# Fitting an antibody to a Ruania SRPBCC domain-containing protein

An arginine just beyond the end of a largely acidic helix is the landmark of this site on an SRPBCC domain-containing protein from Ruania. The starting binder, an antibody Fv, surrounds it with aromatic rings and a glutamate.

Target: MSDIEVTVPLAADAAHAFSVYVAGLWWPPAWSEDPERFERLVLQPRVGGRVLARYTGGREDDWGEVLDYQPGRRLQHTYAHASGVPSLITAEFVDRDEGGSDLHFRHGGWTAENDQDRPMAAVWADQLDVFAEMSERDPRPPRTPPD

Starting antibody: VH: QVQLQQSGAELVKPGASVKLSCKASGYSFSSSFHYWVKQRPGQGLEWIGEIFPQIFITNFNEKFKSKATLTVDKSSSTAYMQLSSLTSEDSAVYYCTRLYRKSYWGQGTLVTVSA VL: DIQMTQSPASLSVSVGETVTITCRASENVGGGVAWYQQKQGKSPQLLVYAASRLADGVPSRFSGSGSGTQYSLKINSLQSEDFGSYYCQHFYTVPFTFGGGTKLEIK

All structures here are computed, and each outcome comes from a model's assessment of the interface, not from measurement.

Numbering runs sequentially along each chain. Antibody residues are marked heavy-chain or light-chain, and unmarked ones belong to the target. The arginine is R137, and the helix before it presents D126, D129, E133 and E136 alongside the nonpolar V130 and M134. Each design is built from and compared with the template, the best design so far.

## Heavy-chain S30V

Heavy-chain S30, in CDR-H1, only grazes P29. What happens when it becomes a nonpolar valine?

The swap is predicted to weaken binding greatly. Valine rests against P29, but heavy-chain S31 loses its hydrogen bonds to Q127, and heavy-chain Y35 no longer bonds to R137. The branched side chain probably displaces the loop, costing more than it gains.

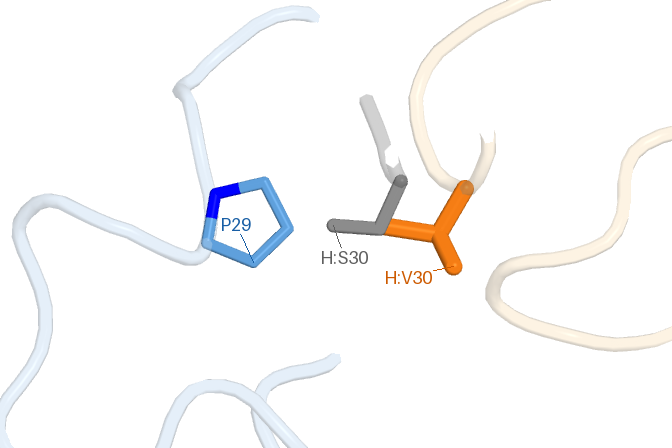
Heavy-chain S30V beside P29, with the old side chain in gray, the new one in orange and target residues in blue. In every panel, a dashed line is a polar contact in that particular model; the discussion ignores those that don't recur across predictions.

## Light-chain F91L + Y92L

In CDR-L3, light-chain F91 skims E136 and R137, while light-chain Y92 lies against R137 and D138 and shares a backbone hydrogen bond with D138. How do two leucines compare?

Predicted binding is much weaker. Light-chain L91 meets R137, but light-chain L92 touches only P139, and heavy-chain S31 lets go of P29 and Q127. Losing the hold on D138 may matter, though the swaps cannot be judged separately.

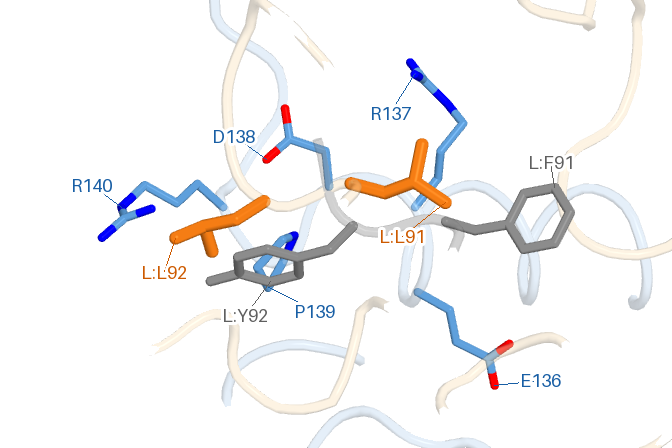
Light-chain F91L + Y92L with E136, R137, D138, P139 and R140.

## Heavy-chain L99Q + light-chain G30A

Heavy-chain L99, in CDR-H3, covers D129, V130 and E133, and light-chain G30, in CDR-L1, brushes A11. What do glutamine and alanine do here?

Together they are predicted to weaken binding. The antibody shifts, leaving heavy-chain Q99 against E133 alone and light-chain A30 without a steady partner. CDR-L3 gains contacts with R137 and R140, while heavy-chain S31 leaves P29 and Q127. A polar amide may cover V130 less well than leucine, but either swap could cause the move.

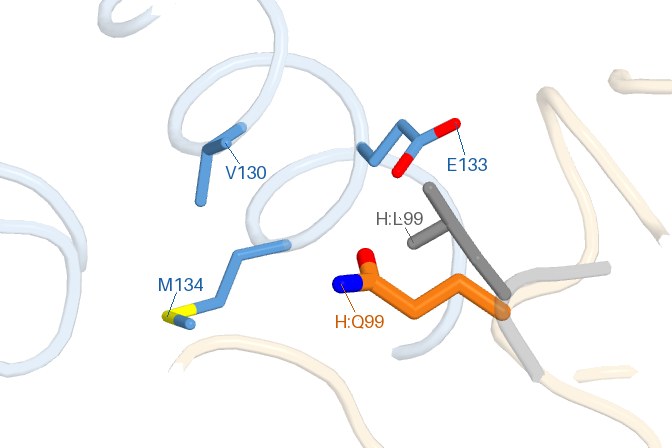
Heavy-chain L99Q with V130, E133 and M134, the old binder laid onto the new pose.

## Heavy-chain Q54I

Heavy-chain Q54, in CDR-H2, touches F38 and E39 and hydrogen bonds to the E39 backbone. How does isoleucine fare?

The model predicts weaker binding. Isoleucine keeps both neighbours and adds P29, but its side chain cannot hydrogen bond. That polar link seems worth more than the extra nonpolar contact.

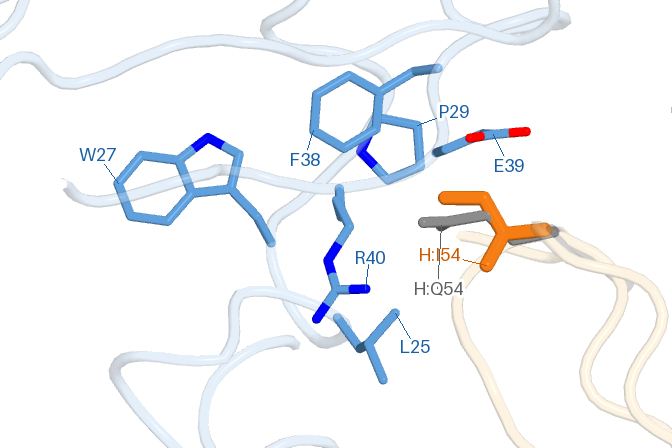
Heavy-chain Q54I among L25, W27, P29, F38, E39 and R40.

## Heavy-chain S32E

Heavy-chain S32, in CDR-H1, has marginal contact with V130. What follows from a glutamate there?

A large loss of binding strength is predicted. Glutamate gains no partner, the salt bridge from heavy-chain R98 to D126 breaks, and heavy-chain L99 leaves D129. Another negative charge probably sits badly beside this acidic helix.

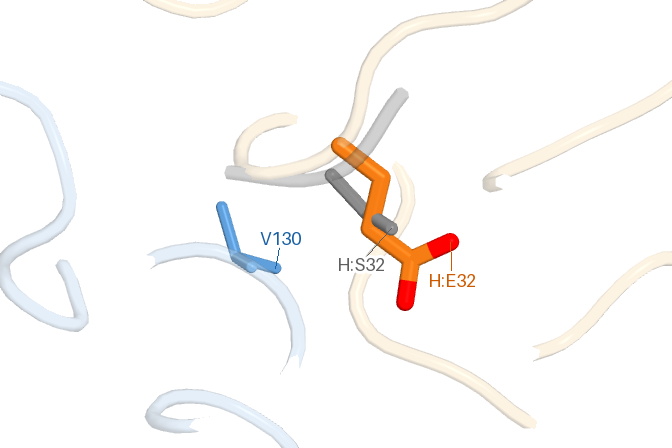
Heavy-chain S32E near V130.

## Heavy-chain I55L + K102S

Heavy-chain I55, in CDR-H2, contacts L25 and E39, and heavy-chain K102, in CDR-H3, forms a salt bridge with D129. What is the effect of leucine and serine?

The pair is predicted to strengthen binding and becomes the template. Heavy-chain L55 keeps only L25, and heavy-chain S102 hardly reaches D126 or D129. Heavy-chain F52 gains V130, heavy-chain Q54 trades side-chain contact with E39 for P29, and heavy-chain K74 loses its bond to the E36 backbone. CDR-H2 may settle better against nonpolar surface, but neither swap can claim the credit alone.

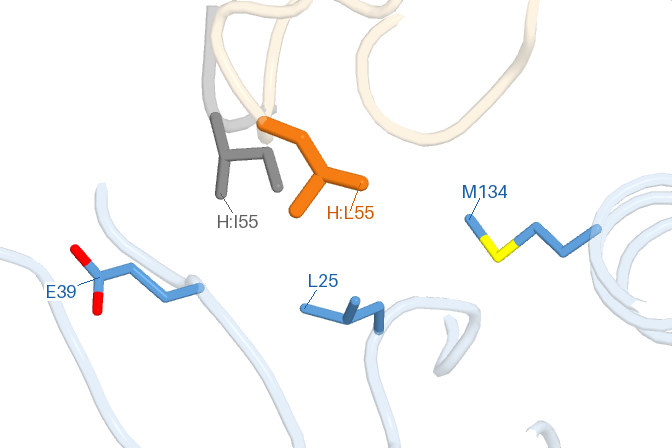
Heavy-chain I55L with L25, E39 and M134.

## Heavy-chain Y27H + L99Y

Heavy-chain Y27, in CDR-H1, just reaches D126, and heavy-chain L99 still spans D129, V130 and E133. How do histidine and tyrosine perform in their places?

They are predicted to weaken binding sharply. Heavy-chain H27 has no lasting contact, and heavy-chain Y99 keeps only E133. Despite small gains at E36 and E39, heavy-chain F33 and F52 come away from E133 and V130 respectively. Tyrosine may fit the helix poorly, although histidine could also unsettle CDR-H1.

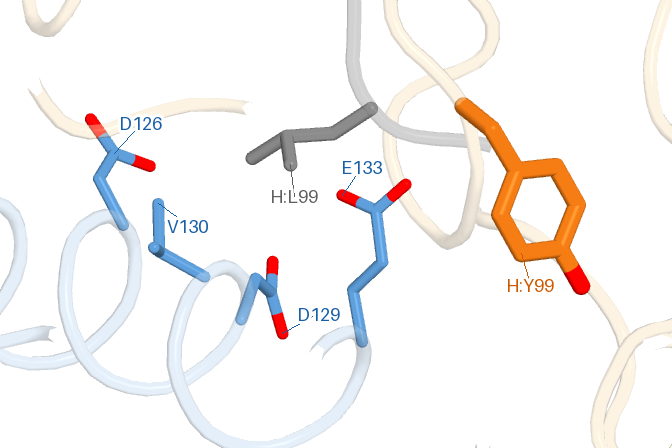
Heavy-chain L99Y with D126, D129, V130 and E133.

## Heavy-chain L55V + R98I

Heavy-chain L55 leans on L25, and heavy-chain R98, in CDR-H3, pairs with D126. What comes of valine and isoleucine?

Binding is predicted to weaken severely. The model cannot place the antibody reliably, so the new contacts are unknown. Isoleucine cannot form the salt bridge and valine has less reach, and either might contribute.

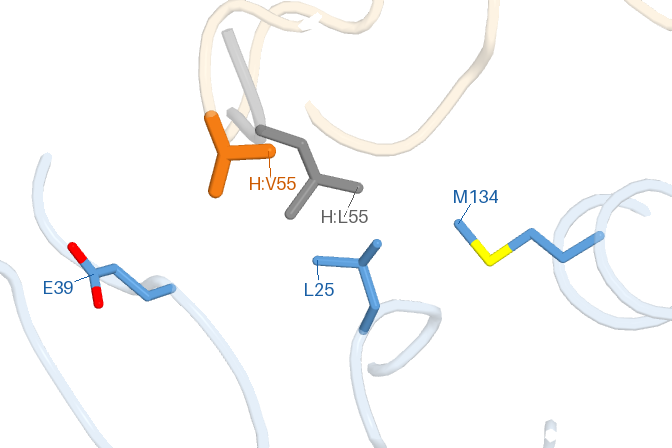
Heavy-chain L55V with L25, E39 and M134.

## Heavy-chain E50D

Heavy-chain E50, in CDR-H2, forms a salt bridge with R137. What does the same charge on a shorter side chain do?

This swap is predicted to weaken binding considerably. The bridge survives, but backbone hydrogen bonds from heavy-chain S31 to Q127 and from heavy-chain Q54 to E39 disappear, and heavy-chain R101 loses side-chain contact with E133. Reaching R137 with aspartate may pull the other loops out of line.

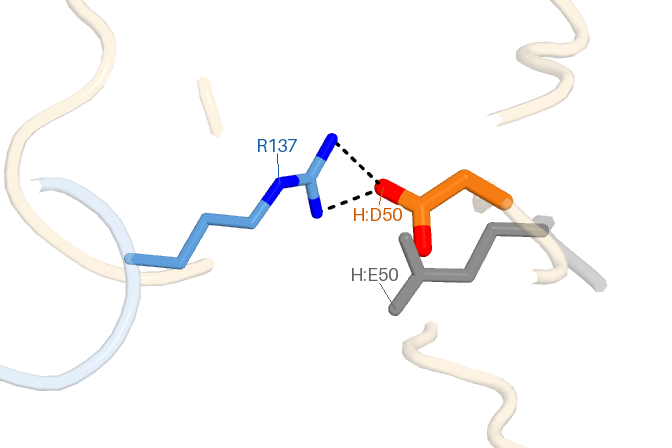
Heavy-chain E50D facing R137.

## Heavy-chain L99S + light-chain G30S

Heavy-chain L99 lies across D129, V130 and E133, and light-chain G30 sits at the fringe of A11. What if both become serine?

Weaker binding is the prediction. The antibody moves, with heavy-chain S99 hydrogen bonding to E133 and light-chain S30 reaching A11, G99 and R96. The light chain gains further contacts as heavy-chain S31 loses P29 and Q127. All three replacements for heavy-chain L99 give up D129 and V130, suggesting that leucine's shape matters, though each comes with a second swap.

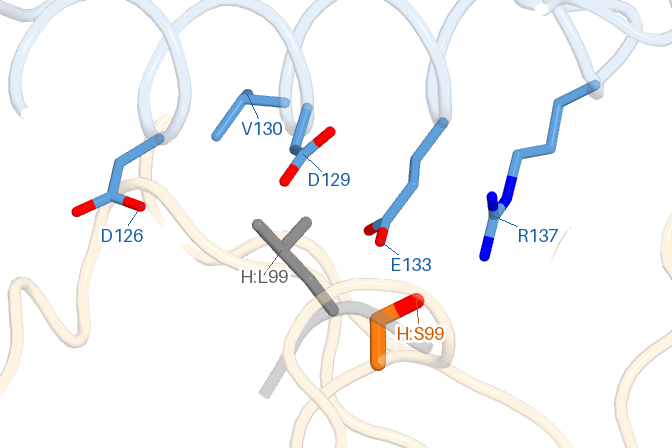
Heavy-chain L99S with D126, D129, V130, E133 and R137.

## Light-chain R53F

Light-chain R53, in CDR-L2, touches P9 and lies close to R96, another positive charge. How does phenylalanine compare?

It is predicted to strengthen binding, and this design becomes the template. The ring lies against P9 and R96, and light-chain Y49 also reaches P9, while heavy-chain Q54 leaves P29. The likely gain is relief from charge repulsion, plus a flat surface suited to both proline and arginine.

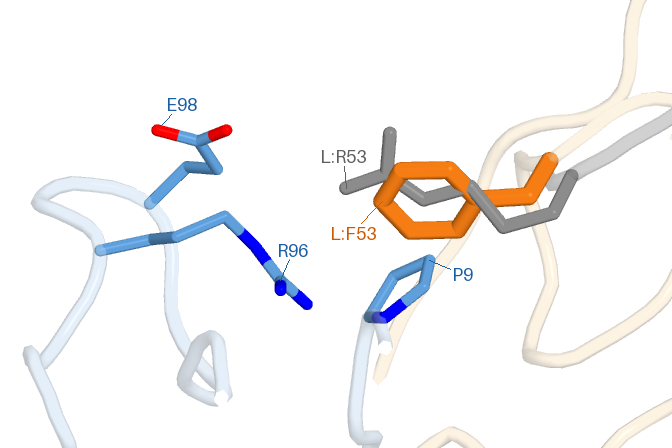
Light-chain R53F with P9, R96 and E98.

## Light-chain F53Y

Light-chain F53 now contacts P9 and R96. What does adding a hydroxyl do?

Tyrosine is predicted to weaken binding. It retains both contacts and adds a hydrogen bond to R96, and heavy-chain Q54 regains P29. These contacts do not explain the loss, though the hydroxyl may pay a price for shedding water.

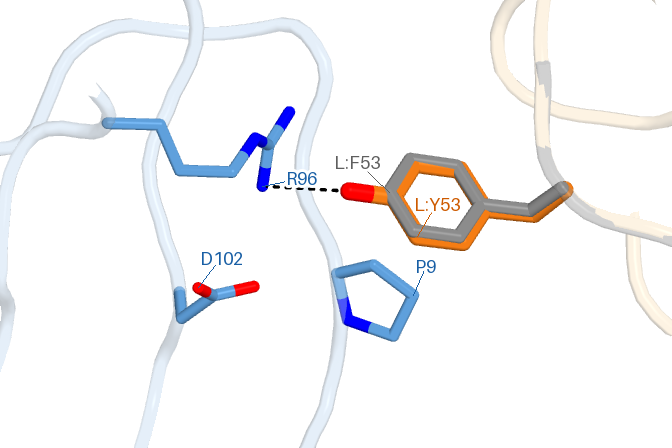
Light-chain F53Y with P9, R96 and D102.

## Heavy-chain Q54H + light-chain G31R

Heavy-chain Q54 hydrogen bonds to the E39 backbone, and light-chain G31, in CDR-L1, grazes A11. How does the design fare with histidine and arginine?

The combination is predicted to weaken binding. Heavy-chain H54 keeps the bond and touches P29, F38 and E39. Light-chain R31 meets A11 and G99 but brings its charge near R96. Heavy-chain R101 and light-chain Y92 lose hydrogen bonds to E133 and D138 respectively. Repulsion may contribute, and histidine's own effect is unclear.

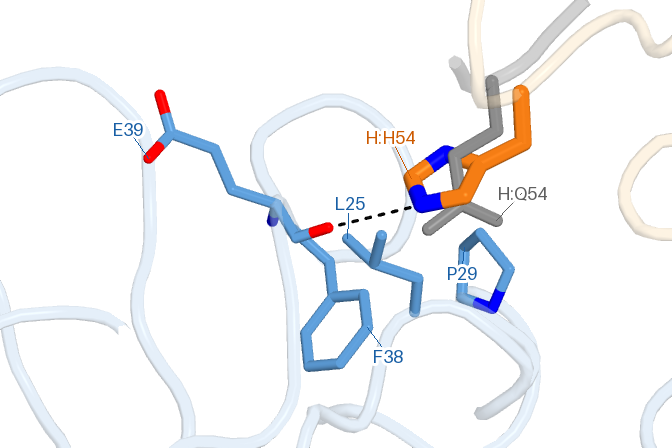
Heavy-chain Q54H with L25, P29, F38 and E39.

## Light-chain G31R

Light-chain G31 makes only passing contact with A11. What does arginine do on its own?

Predicted binding weakens here too, so histidine is not needed to explain the previous loss. Arginine rests on A11, this time without crowding R96, and heavy-chain Q54 picks up P29. The contacts reveal no clear cause. The loop may need glycine's small size or flexibility.

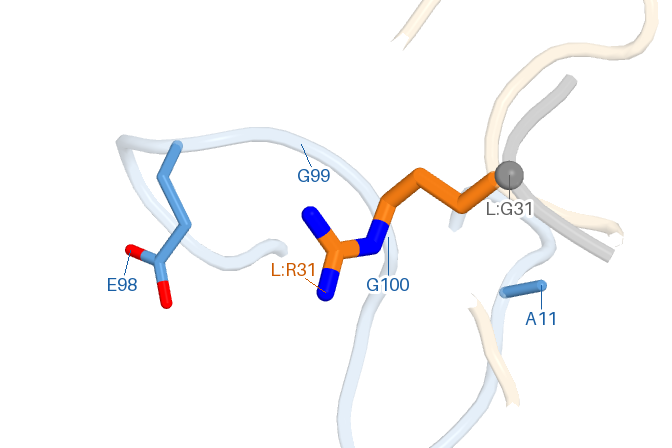
Light-chain G31R with A11, E98, G99 and G100.

## Heavy-chain S31L + light-chain F53D

Heavy-chain S31, in CDR-H1, touches P29 and hydrogen bonds to Q127, while light-chain F53 covers P9 and R96. What do leucine and aspartate bring?

The two are predicted to weaken binding substantially. Heavy-chain L31 contacts P28 and P29 but not Q127, and light-chain D53 keeps P9 without forming a salt bridge to R96. Heavy-chain Q54 also loses E39, and heavy-chain R101 loses E133. Both the missing hydroxyl and the missing ring could be responsible.

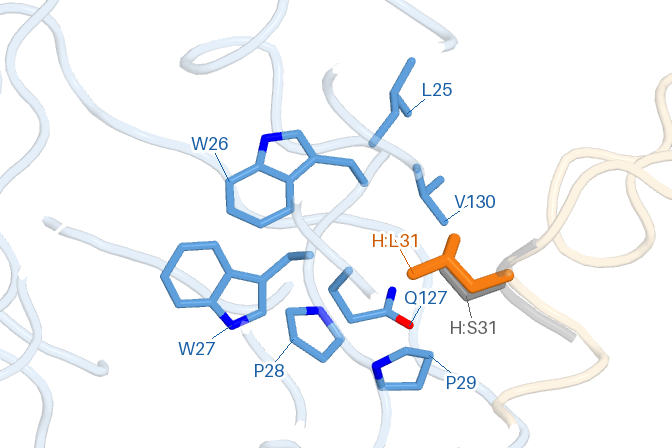
Heavy-chain S31L among L25, W26, W27, P28, P29, Q127 and V130.

## What this target wants

The best design carries heavy-chain I55L + K102S and light-chain R53F. It is predicted to bind much more strongly than the start, with a confidently modelled interface.

Final antibody: VH: QVQLQQSGAELVKPGASVKLSCKASGYSFSSSFHYWVKQRPGQGLEWIGEIFPQLFITNFNEKFKSKATLTVDKSSSTAYMQLSSLTSEDSAVYYCTRLYRSSYWGQGTLVTVSA VL: DIQMTQSPASLSVSVGETVTITCRASENVGGGVAWYQQKQGKSPQLLVYAASFLADGVPSRFSGSGSGTQYSLKINSLQSEDFGSYYCQHFYTVPFTFGGGTKLEIK

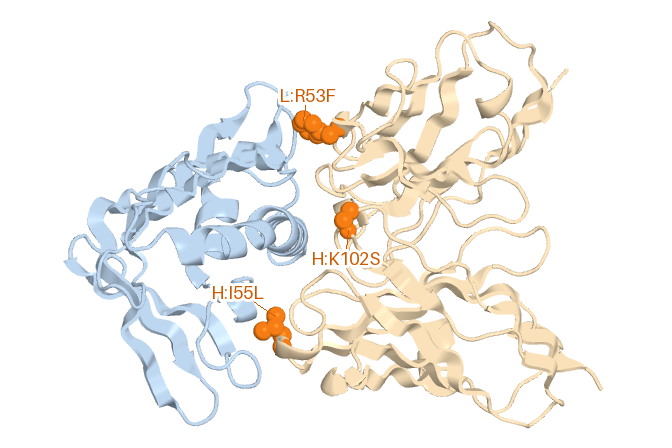
The final complex, with the target in pale blue, the antibody in pale orange and side chains that differ from the start as orange spheres.

Around R137, the predictions favor a full-length glutamate at heavy-chain 50. The surrounding aromatics are heavy-chain F33 and Y35 and light-chain Y92 and F96, with light-chain Y92 also holding D138.

Along the helix, the favored design pairs heavy-chain R98 with D126 and heavy-chain R101 with E136. Heavy-chain Y100 grips E133 and E136, and heavy-chain L99 and F52 cover V130. The heavy-chain salt bridge from K102 to D129 appears dispensable, at least alongside heavy-chain L55 against L25.

At the edges, the predictions favor small serines at heavy-chain 30 to 32, glutamine at heavy-chain 54 for the E39 backbone, and phenylalanine at light-chain 53 against P9 and R96. They argue against added negative charge beside the helix, positive charge near R96, bulky replacements for light-chain G31, and trading established hydrogen bonds for extra nonpolar contact.